Side-chain changes in a minibinder against RNA polymerase

Target, RNA polymerase from Bacillaceae (possibly a single domain): MGLVQRLKEKQESALSELMQLYGDYLLRTAVLLLKDRQAAEEAVQDAFITAYEKINQLEDDDKVKSWMTAILVNRCRAQMRKRNWKHVFLSFDLVERFREDDLHRGPEESLLLLAENQHLSSAIQELNYKYREAIILFYFNEMKISEISEQLNVNENTVKARLSRGRSLLKEILMRGGDESGEGKIKKTAR

Starting minibinder, 65 residues: MSKEIFELLRAILRQFVEAEKKGDEEKAHYALKGAVRTIWLFLTYGKSPANYKKIVKYAKDVLAQ

Predicted structure:
């Protein structure tokens, strides 16, 4: 009996297993979309609750990963609308995390990682949400254009156009950052 | 060692930019996908010396394509 079928039967271990399999994947997606770790954690929690409540709506058990991604993206869209209205009040109580990672890295590696991650992440985050969403689903989540088309309810040509435009914009943004990255602005921690 | 992944990532991103300039869509896709995955693998698994070596090899393979 597969994981999805056990979840449809409301087995408690099935929900925990689902969270272990997809929690980190969904969190990484949400962090990139929302720019805010706490908002991303909240969106992921909401996505798992929604999945548990609505698992019987999943028609093809083999599509659970893309189905959950769709739920998460919808939560992220709702979060983005709220953030555009400048509400920053999130509970300061830490919500239970699906996975706690020890992020103790060496100081040099942490600084290099922060610098380069910020460079690419900032470029992606300069994109309007529809381009950013397409770029993330295709490149990070490794979804096929047909899967993205189905999930977002837009035709494949629209997905292709968003990807093409997103890449062109990223190129322009990264060309500007390329000059700065060559000037030693952030490289003072690289030895 | 710690500079190596940073230099590889910068090289991959340059590959992406150059491929986009030339209209080489396939190479641009591959480079951008490789850059994104390199960053996330490093953020997740880069603490382990064994995993770090695997991530470096992955990044080198991306550049070689």
């Amino acid at each position: 009996m597969g994981l999805v079928q056990r979840l449809k039967e409301k087995q408690e271990s099935a929900l925990s297993e689902l969270m272990q399999l997809y929690g980190d994947y969904l969190l990484r997606t949400a962090v990139l979309l929302l720019k805010d770790r706490q908002a991303a954690e909240e969106a992921v929690q909401d996505a798992f609750i929604t999945a548990y409540e609505k698992i019987n709506q999943l028609e093809d058990d083999d599509k659970v990963k893309s189905w959950m991604t769709a739920i998460l993206v919808n939560r992220c869209r709702a979060q983005m609308r709220k953030r555009n209205w400048k509400h920053v009040f999130l509970s300061f109580d830490l919500v239970e995390r699906f996975r706690e990672d020890d992020l103790h890295r060496g100081p040099e590696e942490s600084l290099l990682l922060l610098a380069e991650n910020q460079h690419l992440s900032s470029a992606i985050q300069e994109l309007n949400y529809k381009y950013r969403e397409a770029i993330i689903l295709f490149y990070f989540n490794e979804m096929k254009i047909s899967e993205i088309s189905e999930q977002l309810n837009v035709n494949e040509n629209t997905v292709k156009a968003r990807l093409s435009r997103g890449r062109s914009l990223l190129k322009e943004i990264l060309m500007r950052g390329g000059d700065e990255s060559g000037e030693g602005k952030i490289k003072k921690t690289a030895r | 060692m710690s500079k190596e992944i940073f230099e590889l990532l910068r090289a991959i991103l340059r590959q992406f930019v150059e491929a986009e300039k030339k209209g080489d869509e396939e190479k641009a896709h591959y480079a951008l996908k490789g850059a994104v995955r390199t960053i996330w693998l490093f953020l997740t698994y880069g603490k382990s010396p064994a995993n770090y070596k695997k991530i470096v090899k992955y990044a080198k393979d991306v550049l070689a394509q």

The site is mostly helical, with hydrophobic patches bordered by charges. The binder's first helix lays F16 and V17 against the target's stretch from R167 to M175. Its second helix runs across target Y139 and F140 toward target R28. Binder E20 and E25 form salt bridges with target R167, and binder R37 pairs with target E142.

All structures and binding outcomes here are computed rather than measured. Each round mutates the running best, which begins as the starting design.

1. Q: Is L32Q bad news for binding? A: Yes, predicted binding falls sharply. Binder L32, on the second helix, rests against target Y139 and L170, and with glutamine there the binder cannot be placed reliably. A polar amide is probably a poor match for these largely hydrophobic neighbours. Leucine stays.

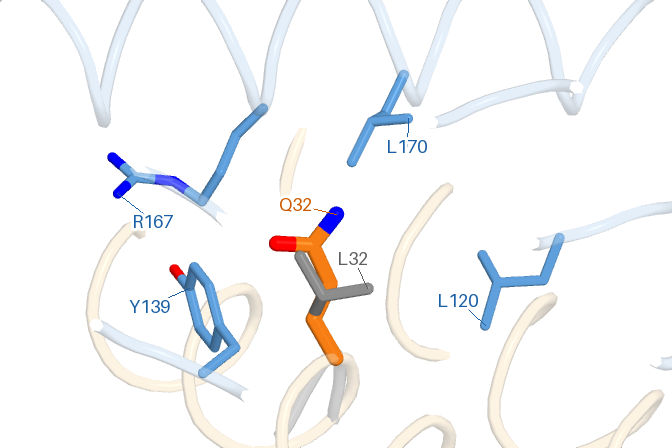
L32Q laid onto the earlier pose near target Y139 and L170, with the old side chain gray, the new one orange and target residues blue. Dashes in these pictures mark polar contacts in a single prediction; the text counts only contacts that most of the models share.

2. Q: Should K33R be avoided? A: No, it boosts predicted binding and becomes the running best. On the binder's second helix, lysine touches target Y139 and E142, while arginine keeps only Y139. The pose shifts, and binder L32 loses target L170. Arginine keeps the positive charge and has a flat tip that may suit an aromatic neighbour, but the contacts alone do not explain the gain.

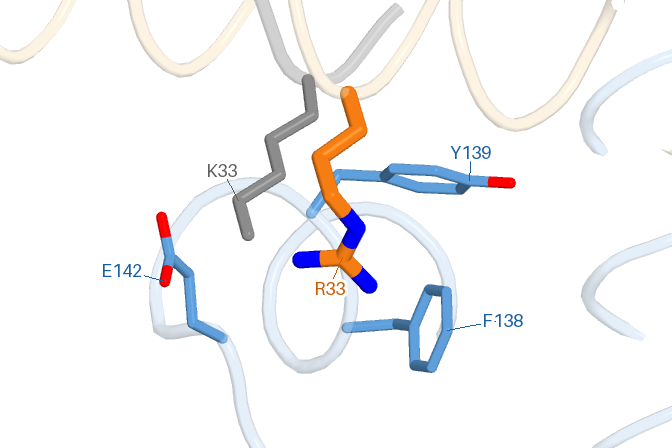
K33R beside target F138, Y139 and E142.

3. Q: What is the impact of F42Y/L43Q on binding strength? A: Predicted strength increases, and both mutations are carried forward. Near the end of the second helix, binder F42 has no lasting contact in the running best, whereas tyrosine reaches target L113. Binder L43 leans on target R28, and glutamine keeps that contact while adding a hydrogen bond, which leucine's side chain cannot make. Either mutation could be responsible.

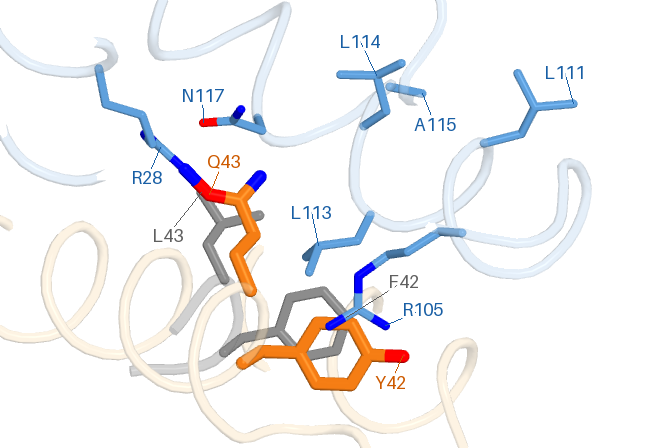
F42Y/L43Q with target residues including R28, L113 and N117.

4. Q: Consider I5T. Does it raise, lower or preserve binding? A: It preserves predicted binding. Binder I5, early in the first helix, only grazes target L113, and the smaller threonine settles against it. Binder S2 also gains a hydrogen bond to the backbone of target E109, and binder R10 meets target E116. These additions bring no clear benefit, so I5 stays.

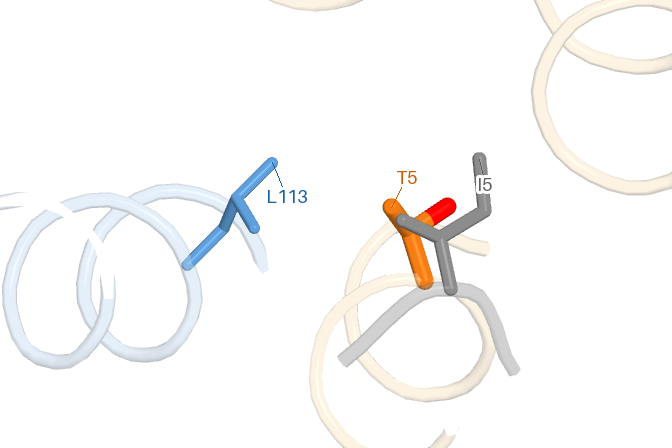
I5T next to target L113.

5. Q: Does W40M/Y42V bind better or worse than the running best? A: Neither, the prediction is about the same. On the second helix, binder W40 spreads across target Y25, R28 and F140, while the slimmer methionine keeps only F140. Valine at binder position 42 touches target L113 just as tyrosine does. The large rings appear dispensable here, but the pair is not adopted.

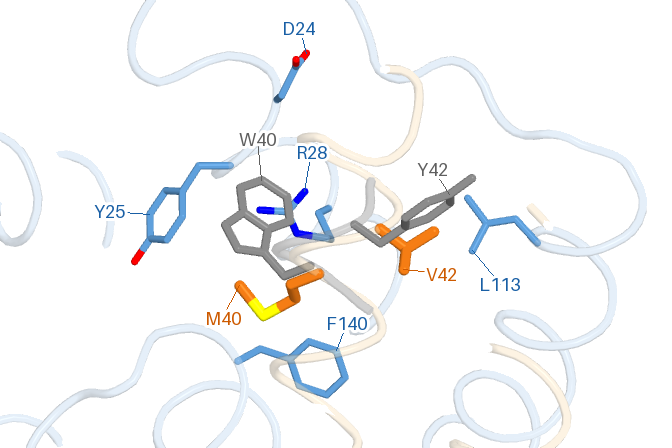
W40M/Y42V with target Y25, R28, L113 and F140.

6. Q: Would L13Y/R33D be bad news for binding? A: Yes, predicted binding is far worse, and neither mutation is kept. Binder L13, on the first helix, sits against target L120. Binder R33 now lies against target F138 and Y139 and hydrogen-bonds to the F138 backbone. The variant has no dependable pose. Tyrosine may crowd the leucine's space, or the short, acidic aspartate may fail to replace arginine; this round cannot separate the two.

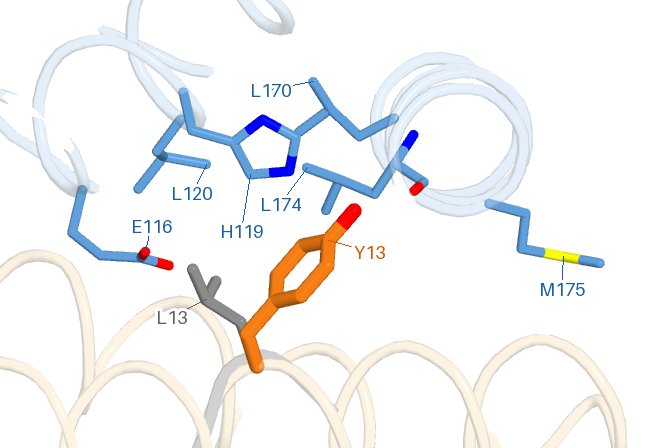
L13Y laid onto the earlier pose, near target L120, L170 and L174.

7. Q: Should W40T be avoided? A: Not necessarily; it is predicted to be neutral. Binder W40 covers target Y25, R28 and F140, whereas threonine only brushes the last two. Meanwhile binder F6 gains target L113, and binder R10 forms a salt bridge with target E116. These may compensate, or the ring may simply contribute little, as round 5 suggests. W40 stays.

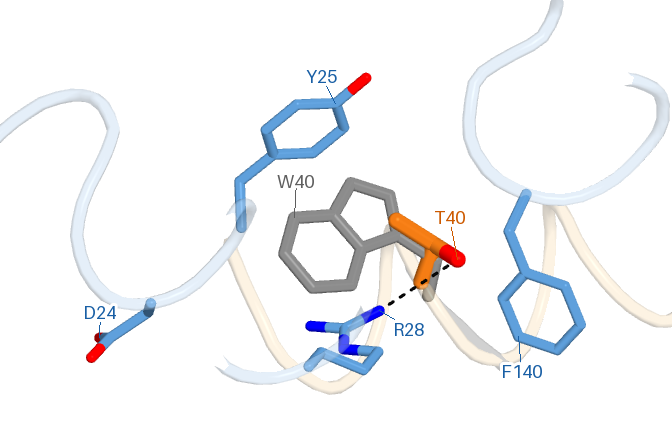
W40T facing target D24, Y25, R28 and F140.

8. Q: How does I39L/Q43P affect binding strength? A: Computed strength is essentially unaffected, so the running best stands. At binder position 39, on the second helix, leucine trades target N117 for L120. Proline at 43 gives up the hydrogen bond to target R28 and hardly reaches it. Binder W40 loses target Y25, but its backbone now bonds to target R28, perhaps offsetting the loss. Proline often disrupts helices, yet seems tolerated this near the end.

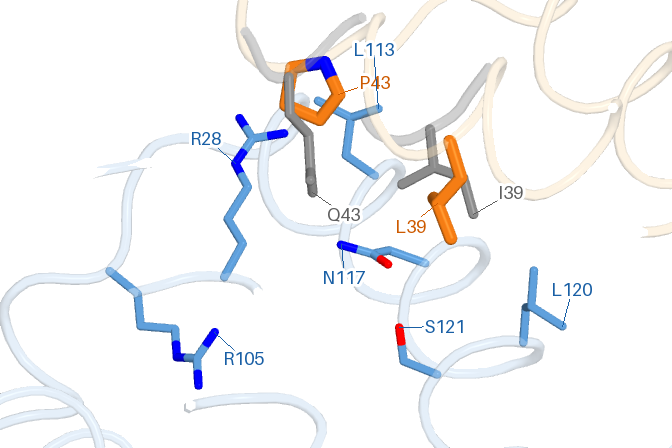
I39L/Q43P with target R28, N117, L120 and S121.

9. Q: Consider K47E. Is binding raised, lowered or preserved? A: Preserved, according to the prediction. Binder position 47 lies in a loop, and neither lysine nor glutamate holds on to the target, which probably explains why reversing the charge matters so little. K47 remains.

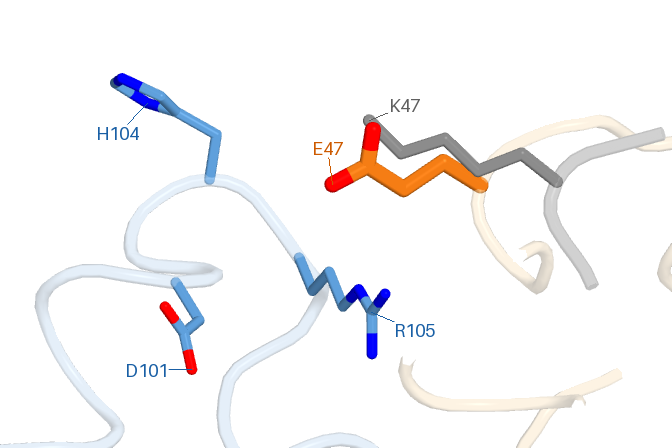
K47E with target D101, H104 and R105.

10. Q: Suppose I order R10K. Does it bind better or worse than the running best? A: Neither, expected binding is about the same. Binder R10, on the first helix, only skims target E116, and the shorter lysine keeps the charge without any stable contact. There seems to be little to lose, and R10 is retained.

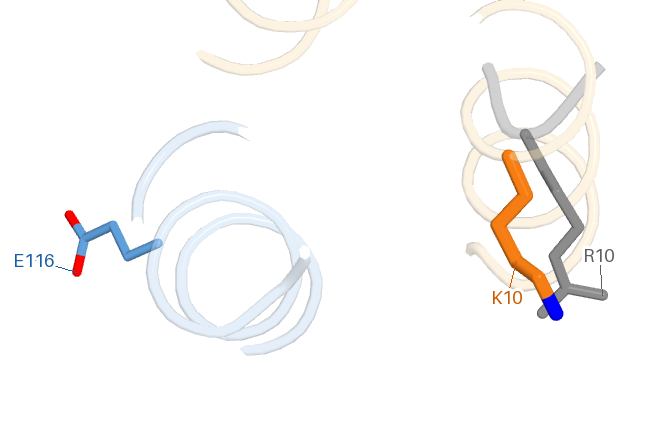
R10K near target E116.

11. Q: Is I39Q bad news for binding? A: No, it is good news: predicted binding improves, giving a new running best. Binder I39 rests on target N117, while glutamine hydrogen-bonds to target S121. The pose shifts, and binder L32 regains target L170. An amide plausibly suits this polar spot better than a hydrocarbon does, though the restored packing may also contribute.

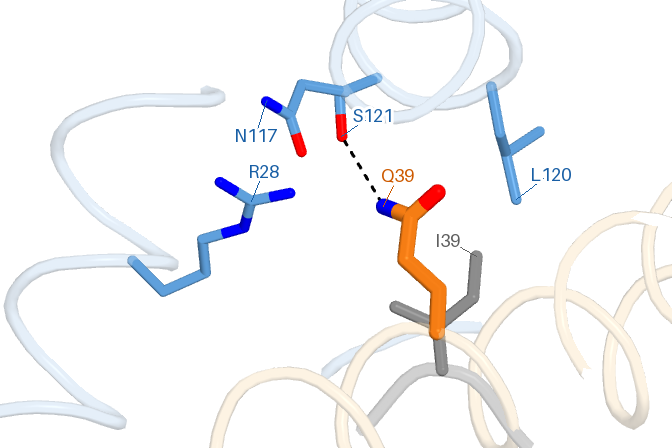
I39Q among target R28, N117, L120 and S121.

12. Q: Should K3E be avoided? A: Not necessarily; its modelled effect is neutral. At the start of the binder's first helix, neither side chain engages the target consistently. Binder Q39 gains a hydrogen bond to the backbone of target N117, without evident benefit. The mutation is left behind.

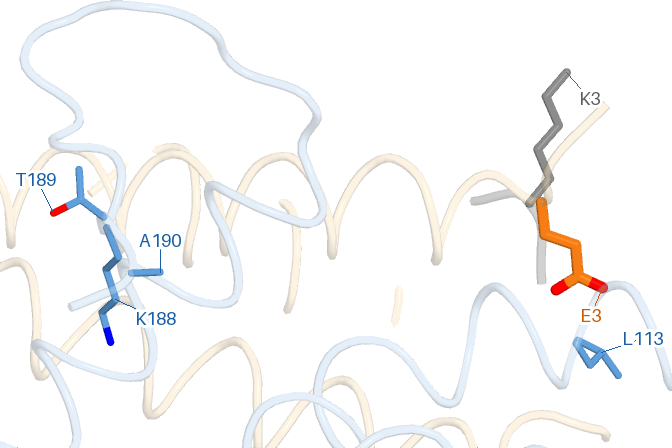
K3E with target L113, K188, T189 and A190.

13. Q: What does K3M do to binding strength? A: Predicted strength hardly changes, and K3 stays. Methionine just reaches target L113, where lysine has no regular partner. Binder R10 gains a salt bridge with target E116, and binder Q39 hydrogen-bonds to target R28 and the target N117 backbone. Again, more contacts need not mean a better design.

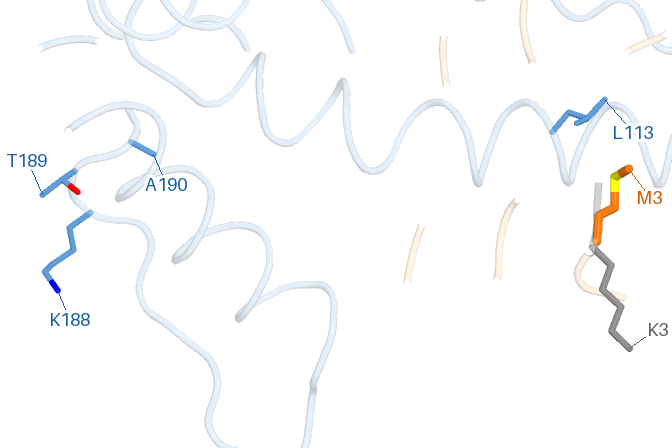
K3M with target L113, K188, T189 and A190.

14. Q: Consider K3R/R33E. Does it raise, lower or preserve binding? A: It lowers predicted binding and is not kept. Binder position 3 stays out of steady contact. Binder R33 lies against target F138 and Y139, but glutamate keeps only Y139, and binder F6 loses target E116. The neutral results at position 3 make the charge reversal at 33 the likelier cause, perhaps through repulsion from target E142, although no variant isolates it.

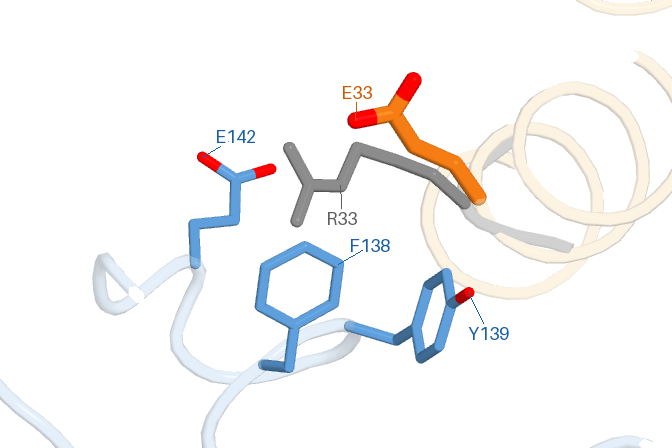
R33E beside target F138, Y139 and E142.

15. Q: Would A35F bind better or worse than the running best? A: Much worse; predicted binding drops steeply. Binder A35, on the second helix, lightly touches target L120. With phenylalanine the pose shifts and the ring meets target L15 instead. Binder F16 and V17 lose target K171, and binder L32 loses target R167. The ring is probably too bulky for the original fit, so alanine stays.

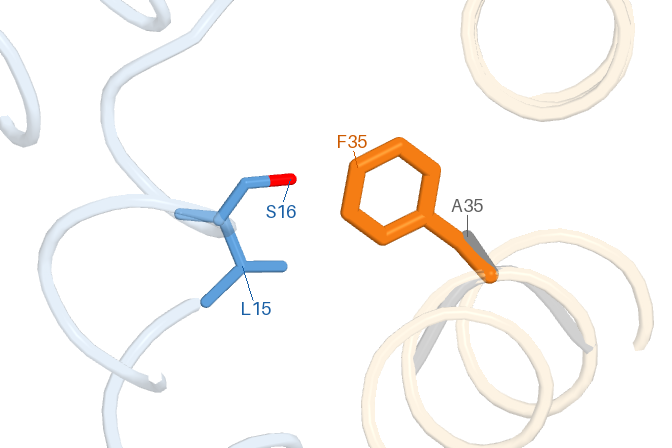
A35F near target L15 and S16, with the old binder laid onto the new pose.

16. Q: Is F6Y/Y42E bad news for binding? A: No, it is predicted to be neither good nor bad. Binder F6, on the first helix, leans on target E116, a contact that tyrosine does not maintain. Binder Y42 has no persistent contact in the current pose, and neither does glutamate. Both positions look peripheral, and the running best is unchanged.

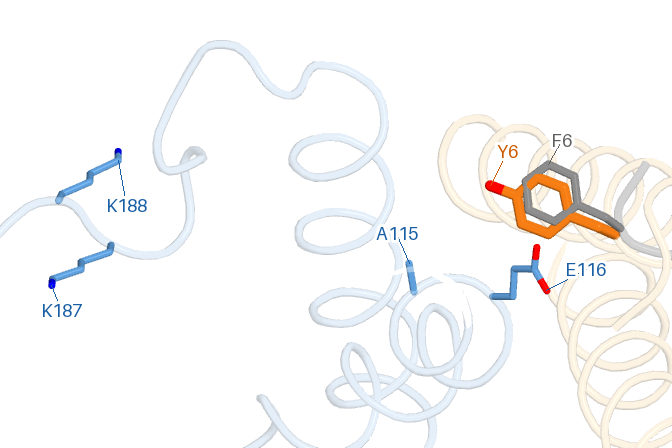
F6Y with target A115, E116, K187 and K188.

The best design overall comes from round 11. It carries K33R/I39Q/F42Y/L43Q and is predicted to bind far better than the start, with a confidently modelled interface.

Its sequence: MSKEIFELLRAILRQFVEAEKKGDEEKAHYALRGAVRTQWLYQTYGKSPANYKKIVKYAKDVLAQ

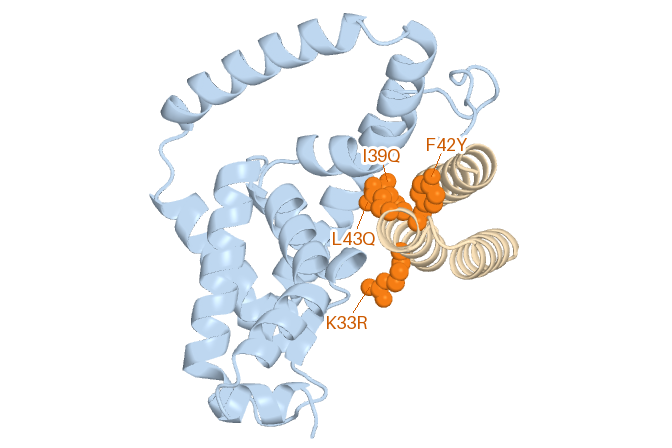
The whole final complex, with the target pale blue, the binder pale orange and side chains that differ from the start as orange spheres.

So what does this target want? The predictions favor a hydrophobic centre. Binder L13, F16 and V17 together cover target L120, L170, L174 and M175, while binder L32 and V36 cover target Y139 and F140. Around them, acidic binder E20 and E25 pair with target R167, binder H29 hydrogen-bonds to target Y139 and R167, and basic binder R37 pairs with target E142. Of these binder residues, only L32 is mutated alone, so the case for the others rests mainly on modelled contacts.

The predictions also favor arginine at binder position 33, against target F138 and Y139, and glutamine at 39, bonding to target S121. Binder Y42 and Q43 help as a pair, though each can be replaced in a neutral double mutant. Binder positions 3, 5, 6, 10, 40 and 47 tolerate the substitutions tried. The changes to avoid, by the same predictions, are a polar side chain at 32, a bulky one at 35 and, on the weaker evidence of paired mutations, an acid at 33 or tyrosine at 13.